The binder, an antibody Fv, covered a patch of strands and loops on a cupin type-2 domain-containing protein from Chloroflexota. This surface brought together segments from near both ends of the target chain and from its middle, mixing exposed hydrophobic side chains with polar and charged ones. Every structure and binding effect described here was a model prediction, not an experimental finding.

Target sequence: MVHCTLSPGSISQAVRHKSVEELWFIIQGSGQFWRKNANDSTIVKIAKGTSLNIPKNVDFQFRNDGNIELVAIIVTIPPWPGNNEAITSKGPWEVRNLQ

Starting design: VH: EVQLVQSGAEVKKPGASVKVSCKASLYNIKYEEMYWVRQAPGQGLEWIGEIFPYDGEINFNEKFKSRATLTVDTSTSTAYLELSSLRSEDTAVYYCARSWFLEYWGQGTLVTVSS VL: DIQMTQSPSSLSASVGDRVTITCKASQNIGRWLAWFQQKPGKAPKGLIRSATYLENGVPSRFSGSGSGTDFTLTISSLQPEDFATYYCQQSYGSSWTFGQGTKVEIK

Modelled complex:
């Protein structure tokens, strides 16, 4: 189980995972979450209480549209295997890291 | 670097409309909000509105809601502000900006409204 | 509409001075506050979003603080390139209003 944090005005690197599925639960903040598989590309709003899944080989990217930290709890299924699992992909947004 | 290039200065009579363009390059305009402000000569900044082209959602300053239209043509990577029923107090420099990268602004478009 | 009142309207300071500009909201706006810089004849640029988060490329001598109704922009050691007008803006309400601006002049 992983604790993920993204600052206001920041945008994550777009990635996909080769072998794990992720379950996300948003515990704080708000933003937009992009997912793409072979057939669908969608952006959905996320906020405290939102849950979503990211199947393996699904591209995803998210951004913090709010004014406080965006915080998620993430579970990987199966457990995270280490190196080479995350593959950089192209998403709808440029990466942005604010401090 | 990313550039937002706006249309040239305009002179209009009271009651007319103006359409200011803002052409984006080096990013996909569809997935990012576009921010519009204006500045009357010698005055401060005034927010007009913001558009998210992906879903067409617009936030307007209530002052402009009845006279302003924000659109984006994703095929030409161009955002537009149209302001109708112009008055002399609409004389200003109009700016577009990338809402998520506020170091990138258009150069401004002077709109002069005079009889 | 939510009114944003900046203080002072203008100031003069020397290079190296600590400069503080305040912005007061007419109602609680949480952390929905941004700061902008504008140099004469140029477009504005963003400095700070969400009251305290520096935009990309903004020098660390700039900082923001506050929540609710009282907000502050601080320049810890003023540089010649900081000569500009500074604006706050709230994005809590339906109409995102700016403060009237604060002009910073360097002696």
């Amino acid at each position: 189980m992983v604790h993920c944090t993204l600052s206001p005005g920041s945008i994550s690197q777009a990635v996909r995972h080769k072998s794990v599925e992720e379950l996300w639960f948003i515990i704080q903040g708000s933003g937009q979450f992009w997912r793409k598989n072979a057939n669908d590309s969608t952006i959905v709003k996320i906020a405290k209480g939102t849950s979503l899944n990211i199947p393996k080989n699904v591209d995803f990217q998210f951004r913090n549209d709010g004014n406080i930290e965006l915080v998620a709890i993430i579970v990987t299924i199966p457990p995270w295997p280490g190196n080479n699992e995350a593959i950089t992909s192209k998403g709808p947004w440029e990466v942005r890291n604010l401090q | 670097e990313v550039q937002l290039v706006q249309s040239g200065a305009e002179v209009k009579k009271p009651g007319a409309s103006v359409k200011v363009s803002c052409k984006a390059s080096l990013y996909n305009i569809k997935y990012e909000e576009m921010y519009w402000v204006r500045q009357a000569p010698g005055q401060g900044l005034e927010w007009i509105g913001e558009i998210f082209p992906y879903d067409g959602e617009i936030n307007f300053n209530e002052k402009f809601k009845s006279r302003a239209t924000l659109t984006v043509d994703t095929s030409t990577s161009t955002a537009y502000l149209e302001l109708s029923s112009l008055r002399s107090e609409d004389t200003a420099v109009y700016y577009c900006a990338r809402s998520w990268f506020l170091e990138y602004w258009g150069q401004g478009t002077l709109v002069t409204v005079s009889s | 509409d939510i009114q944003m009142t900046q203080s002072p309207s203008s100031l003069s300071a020397s290079v190296g001075d600590r400069v503080t500009i305040t912005c007061k909201a007419s109602q609680n706006i949480g952390r929905w506050l941004a700061w902008f810089q504008q140099k004469p004849g140029k477009a504005p640029k963003g400095l700070i979003r969400s009251a305290t988060y520096l935009e990309n490329g903004v020098p660390s001598r700039f900082s923001g603080s506050g929540s609710g109704t009282d907000f502050t922009l601080t320049i810890s050691s003023l540089q010649p390139e900081d000569f500009a007008t500074y604006y706050c803006q709230q994005s809590y309400g339906s109409s995102w209003t700016f403060g009237q601006g604060t002009k910073v002049e360097i002696k």

Numbering runs sequentially along each chain, with HC and LC marking the binder's heavy and light chains. At the start, HC Trp100 in CDR-H3 lay against target Gly9, Ile11 and Arg63 to Asp65. HC Glu33, HC Glu57, HC Arg98 and LC Glu55 formed salt bridges with target Arg63, Lys45, Glu94 and Arg96, respectively.

## Variant 1: LC W32S and LC N56L

Under LC W32S and LC N56L, predicted binding was better than in the starting design. In CDR-L1, LC Trp32 had rested against target Gly66 and Asn67, whereas the small serine hydrogen-bonded to Asn67. LC Ser50 also gained a hydrogen bond to that asparagine, although HC Trp100 lost contact with target Asn64 and LC Arg31 stopped nestling against Asn67.

In CDR-L2, LC Asn56 had only grazed target Arg96 and Leu98, and leucine settled against both. Each exchange made chemical sense, with a hydroxyl meeting an amide and a hydrocarbon meeting a leucine and an arginine's aliphatic stem, but their shares of the gain could not be separated. Both were carried into the working design.

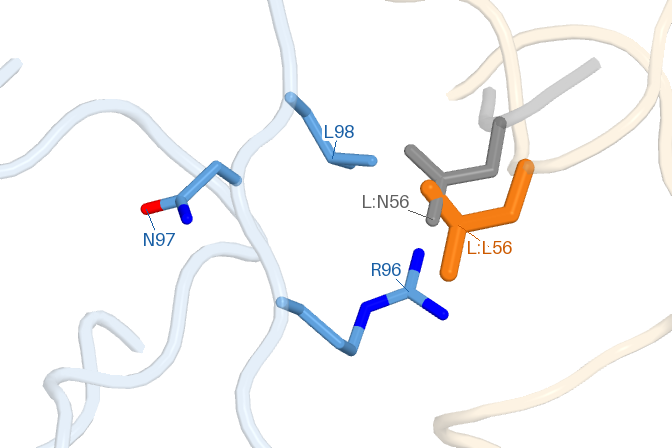
LC N56L is shown near target Arg96, Asn97 and Leu98, with the old side chain gray, the new one orange and target residues blue. Only one of the repeated predictions is pictured each time, with dashes for its possible hydrogen bonds; a bond that most other predictions lack is treated as absent in the text.

## Variant 2: HC E57Y

The predicted outcome for HC E57Y, compared with the working design, was a large loss of binding. HC Glu57 in CDR-H2 had formed a salt bridge with target Lys45, and with tyrosine there the binder could not be placed reliably. Losing the complementary charge, adding a bulky ring, or both could have been responsible. The glutamate stayed.

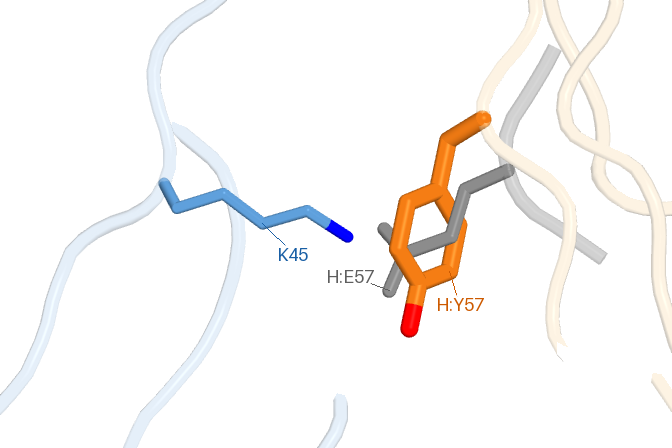
HC E57Y is shown with target Lys45.

## Variant 3: HC Y27I and HC F101K

Set against the working design, the variant with HC Y27I and HC F101K was predicted to be far inferior in binding. HC Tyr27 in CDR-H1 had just brushed target Glu94, while HC Phe101 in CDR-H3 had lain against Glu94 and Arg96. The variant had no dependable modelled pose, so its new contacts were unknown. A lysine near target Arg96 might have been repelled, but the loss could not be assigned to either substitution, and both were dropped.

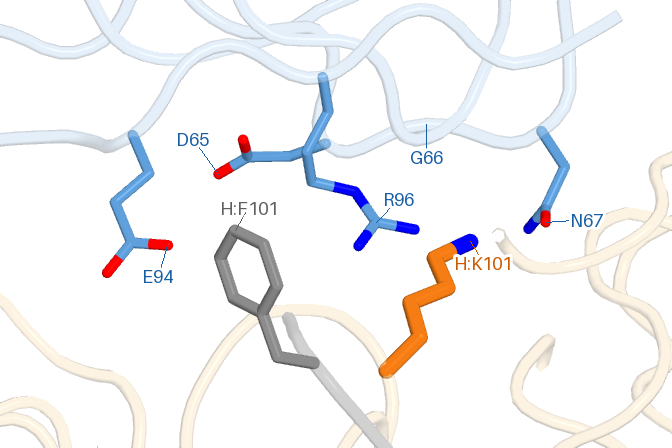
HC F101K is shown on the earlier design's pose, with target Asp65, Gly66, Asn67, Glu94 and Arg96.

## Variant 4: HC F52Y

Introducing HC F52Y brought an improvement in predicted binding over the working design. HC Phe52 in CDR-H2 had made only glancing contact with target Gln32 and Arg63. Tyrosine lay against Gln32 and hydrogen-bonded to it, while LC Arg49 picked up a contact with target Gly9. Because tyrosine is phenylalanine with an added hydroxyl, the likely explanation was that this group reached a polar partner while the ring was preserved. The substitution joined the working design.

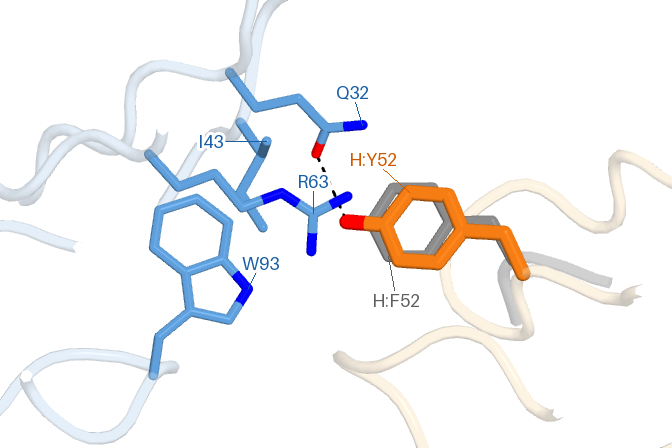
HC F52Y is shown with target Gln32, Ile43, Arg63 and Trp93.

## Variant 5: LC Y53L

For LC Y53L, predicted affinity was lower than that of the working design. LC Tyr53 in CDR-L2 had spread across target Ser7, Pro8 and Gln99 and hydrogen-bonded to Glu69. Leucine kept the contacts with Pro8 and Gln99 but lost the others. Being shorter and lacking a hydroxyl, it apparently served only part of a site that offered both packing and a polar partner. Tyrosine was retained.

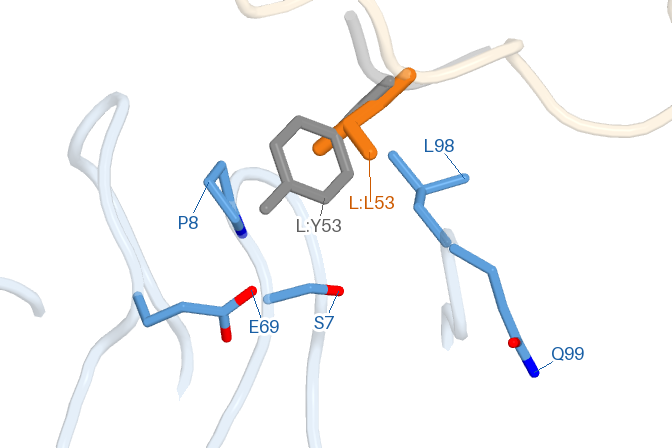
LC Y53L is shown with target Ser7, Pro8, Glu69, Leu98 and Gln99.

## Variant 6: HC Y52K and LC R31F

With HC Y52K and LC R31F, computed affinity was sharply lowered relative to the working design. HC Lys52 gave up the tyrosine's contacts with target Gln32 and put a positive charge near target Lys45. Nearby, HC Tyr54 lost its hydrogen bond to the backbone of target Ile43.

In CDR-L1, LC Arg31 had hydrogen-bonded to the backbone of target Asn67. Phenylalanine, whose side chain cannot donate such a bond, leaned on target Ile68 instead. Polar contacts were thus lost on both chains, and either substitution could have hurt. Neither was kept.

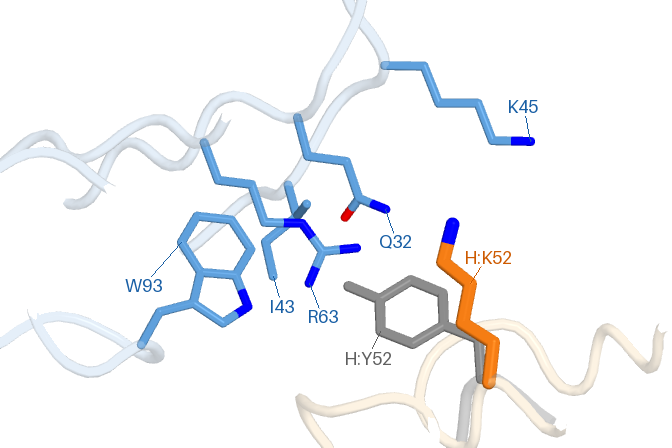
HC Y52K is shown with target Gln32, Ile43, Lys45, Arg63 and Trp93.

## Variant 7: HC Y31F

Under HC Y31F, predicted binding was essentially unaffected. Like the working design's tyrosine at this CDR-H1 position, phenylalanine sat against target Ile43 and Pro92 and kept the backbone hydrogen bonds with target Arg63 and Trp93. The hydroxyl therefore seemed dispensable here, in contrast to the one at HC position 52. With no gain, the working design kept its tyrosine.

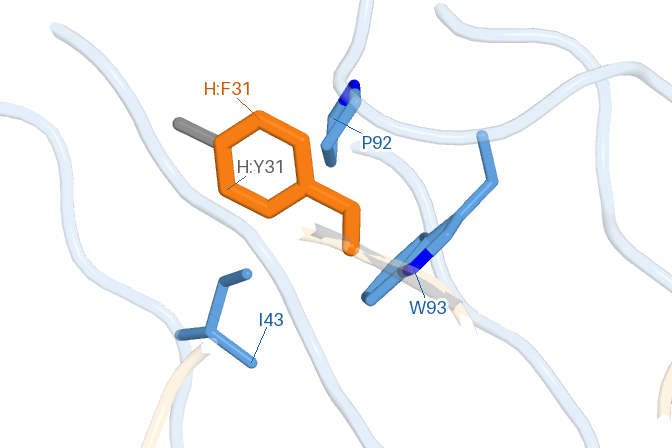
HC Y31F is shown with target Ile43, Pro92 and Trp93.

## Variant 8: HC Y31L and LC S32A

The modelled outcome for HC Y31L with LC S32A was a large loss of binding against the working design. No trustworthy pose emerged. Leucine replaced the ring that had covered target Ile43 and Pro92, and alanine removed the hydroxyl that had bonded to target Asn67. Either change might have loosened the interface, and both were discarded.

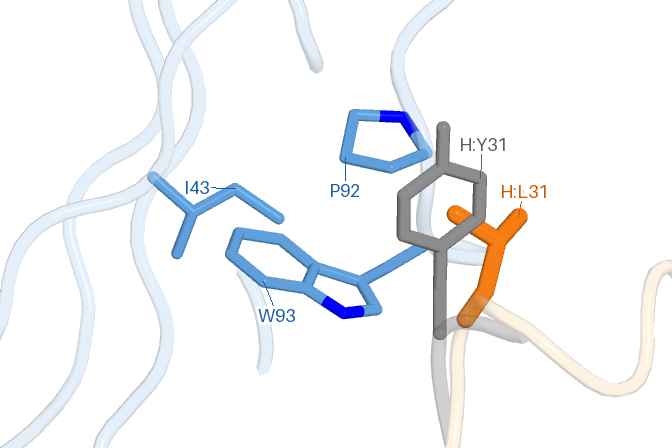
HC Y31L is shown on the earlier design's pose, with target Ile43, Pro92 and Trp93.

## Variant 9: HC Y31F and HC E103Q

Set against the working design, the variant with HC Y31F and HC E103Q was about equal in predicted binding. HC Phe31 again reproduced the tyrosine's contacts. HC Glu103 in CDR-H3 had been at the fringe of target Arg96, and glutamine made no lasting contact with the target. LC Leu56 also slipped away from Arg96. Since Y31F alone had made little difference, the charge at HC position 103 appeared to contribute little. The working design was unchanged.

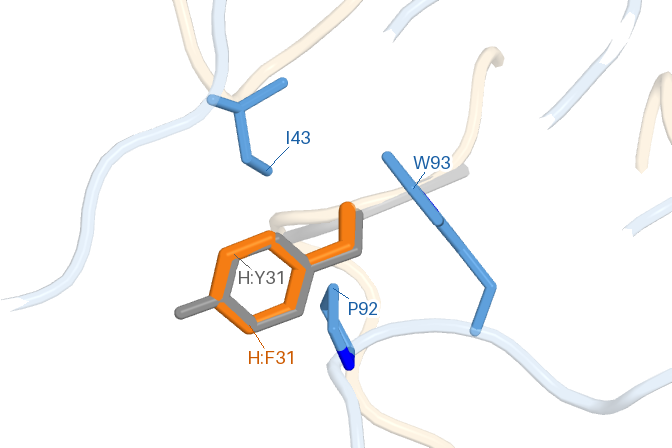
HC Y31F is shown with target Ile43, Pro92 and Trp93.

## Variant 10: HC Y52K

Introducing HC Y52K alone brought a decline in predicted binding from the working design. The packing and hydrogen bond with target Gln32 vanished, lysine found no stable partner, and HC Tyr54 again lost its bond to the target Ile43 backbone. No close approach to target Lys45 appeared this time, so lost contacts explained the decline better than repulsion did. The steeper fall in variant 6 suggested that LC R31F had added a cost there. HC Tyr52 stayed.

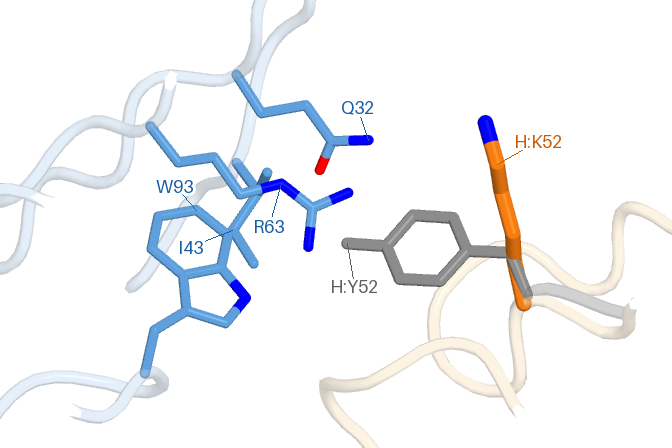
HC Y52K is shown with target Gln32, Ile43, Arg63 and Trp93.

## Variant 11: HC Y27L

For HC Y27L, expected affinity was lower than that of the working design. The tyrosine's faint contact with target Glu94 disappeared, and HC Glu32 no longer sat near that same negative charge, which should, if anything, have helped. The contacts did not explain the loss. The ring may have supported the shape of CDR-H1, and it was retained.

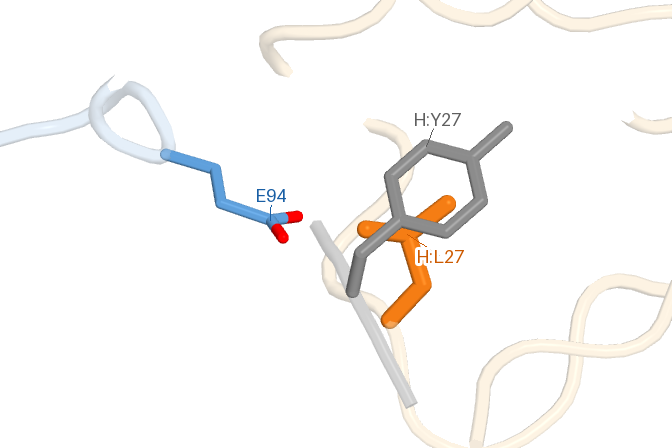
HC Y27L is shown with target Glu94.

## Variant 12: HC Y31M and LC S32Y

With HC Y31M and LC S32Y, predicted affinity was greatly lowered relative to the working design. The complex could not be modelled with confidence. A flexible methionine replaced the ring beside target Ile43 and Pro92, and a large tyrosine replaced the serine bonded to target Asn67. Bulk alone was a doubtful explanation, since the starting design had accommodated tryptophan at LC position 32. The effects could not be separated, and neither substitution was adopted.

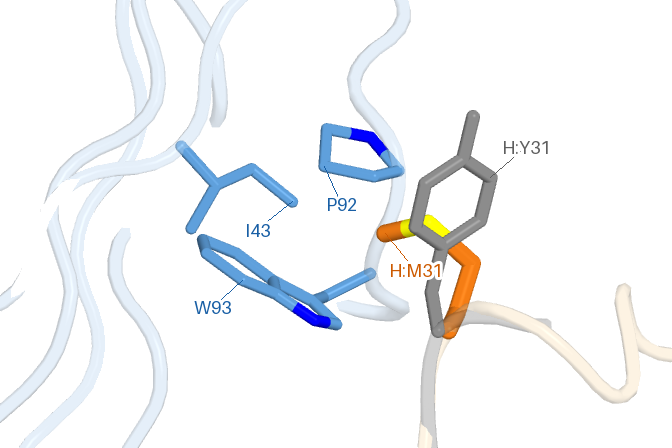
HC Y31M is shown on the earlier design's pose, with target Ile43, Pro92 and Trp93.

## Variant 13: HC Y52K and HC W100Y

Under HC Y52K and HC W100Y, predicted binding was worse than in the working design. HC Lys52 lost the contacts with target Gln32 and approached the similarly charged Lys45. HC Tyr54 traded its bond to the target Ile43 backbone for packing and a hydrogen bond with Gln32.

HC Tyr100 preserved the tryptophan's contacts with target Gly9, Ile11, Arg63 and Asp65. It hydrogen-bonded to the backbone of Asn64 instead of resting against that residue, and lost the backbone bond with Arg96. The decline resembled that of Y52K alone, hinting that tyrosine was tolerable at HC position 100, though it was never tried alone. Both substitutions were left out.

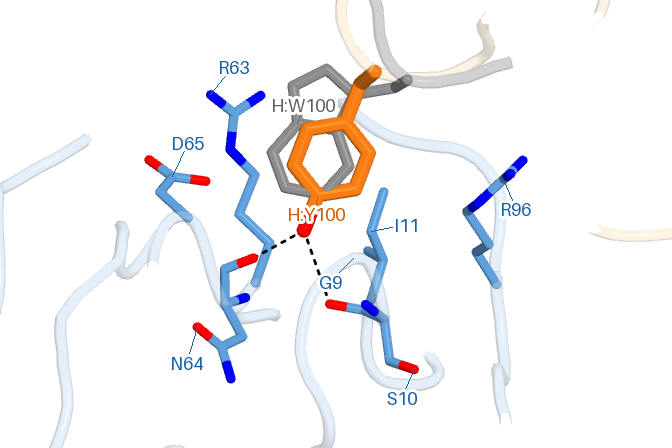
HC W100Y is shown with target Gly9, Ser10, Ile11, Arg63, Asn64, Asp65 and Arg96.

## Variant 14: HC Y31N and HC F101L

The predicted outcome for HC Y31N with HC F101L was a large loss of binding against the working design. The small, polar HC Asn31 held on to target Pro92 and Trp93 but lost Ile43 and the backbone bond with Arg63. HC Leu101 did not maintain the phenylalanine's contacts with target Glu94 and Arg96, and HC Trp100 now touched Arg96 without its backbone hydrogen bond. Both smaller side chains covered less of the target, which plausibly explained the loss without showing which mattered more. The rings were kept.

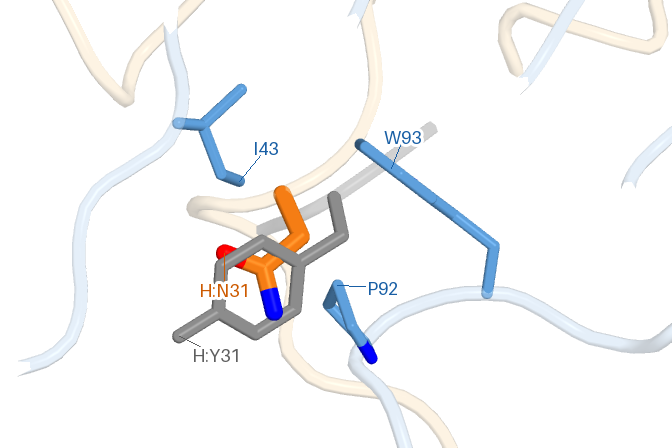
HC Y31N is shown with target Ile43, Pro92 and Trp93.

## Variant 15: HC R98H and LC R49V

Set against the working design, the variant with HC R98H and LC R49V was far inferior in computed binding. In CDR-H3, the shorter and mostly neutral histidine lost the salt bridge from HC Arg98 to target Glu94. The framework residue LC Arg49 had lain against target Gly9 and Leu98, despite the nearby positive charge of Arg96, whereas valine only skimmed Leu98.

HC Phe101 lost target Glu94 and gained Gly9, and HC Trp100 lost its backbone bond with Arg96. A new salt bridge from HC Glu32 to target Arg63 and fewer encounters between like charges evidently did not compensate. Neither substitution could be singled out, and neither was kept.

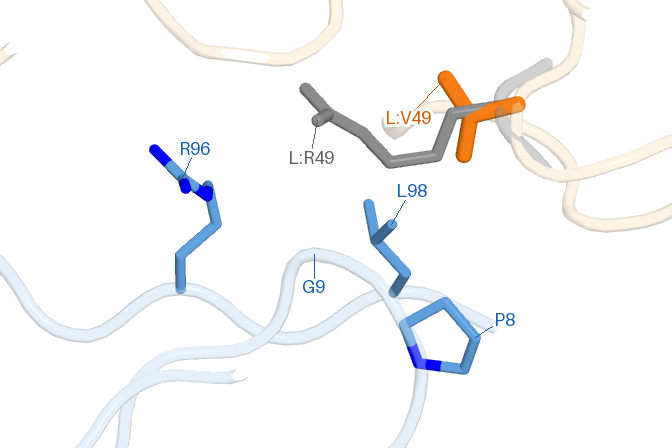
LC R49V is shown with target Pro8, Gly9, Arg96 and Leu98.

## The final design and the target's preferences

The best design overall was variant 4, carrying LC W32S, LC N56L and HC F52Y. Its predicted binding was far better than that of the starting design, and its interface was modelled with moderate confidence.

Final design: VH: EVQLVQSGAEVKKPGASVKVSCKASLYNIKYEEMYWVRQAPGQGLEWIGEIYPYDGEINFNEKFKSRATLTVDTSTSTAYLELSSLRSEDTAVYYCARSWFLEYWGQGTLVTVSS VL: DIQMTQSPSSLSASVGDRVTITCKASQNIGRSLAWFQQKPGKAPKGLIRSATYLELGVPSRFSGSGSGTDFTLTISSLQPEDFATYYCQQSYGSSWTFGQGTKVEIK

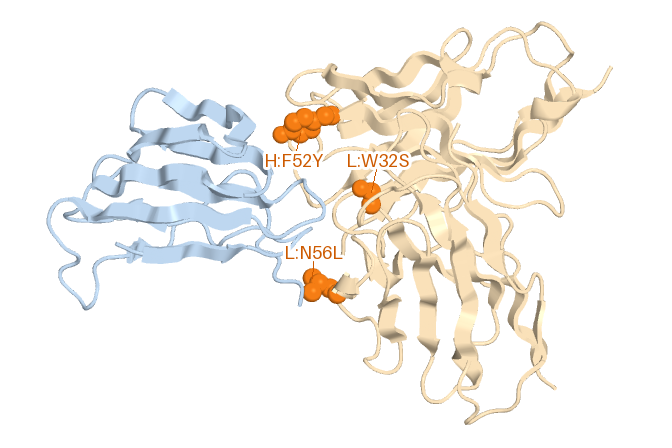
The whole final complex is shown with the target pale blue, the binder pale orange and the side chains that differ from the start as orange spheres.

The predictions favored tyrosine where a ring could pack and its hydroxyl could find a partner: HC position 52 at target Gln32, and LC position 53 at target Pro8 and Glu69. At HC position 31, over target Ile43 and Pro92, either tyrosine or phenylalanine served. LC Ser32 beside target Asn67 and LC Leu56 against target Arg96 and Leu98 were favored as a pair.

The predictions also favored keeping the acidic HC Glu57 opposite target Lys45 and, less directly, HC Arg98 opposite target Glu94, LC Arg31 and LC Arg49, and the aromatic HC Trp100 and HC Phe101. HC Tyr54 and the salt bridges of HC Glu33 and LC Glu55 completed the interface but went untested.

The clearest changes to avoid were tyrosine at HC position 57, lysine at HC position 52, and leucine at LC position 53 or HC position 27. Nonaromatic residues at HC positions 31 and 101 fared very poorly too, though always alongside another substitution. Overall, the predictions favored a binder that kept its rings and salt bridges and offered hydroxyls to the target's exposed polar side chains.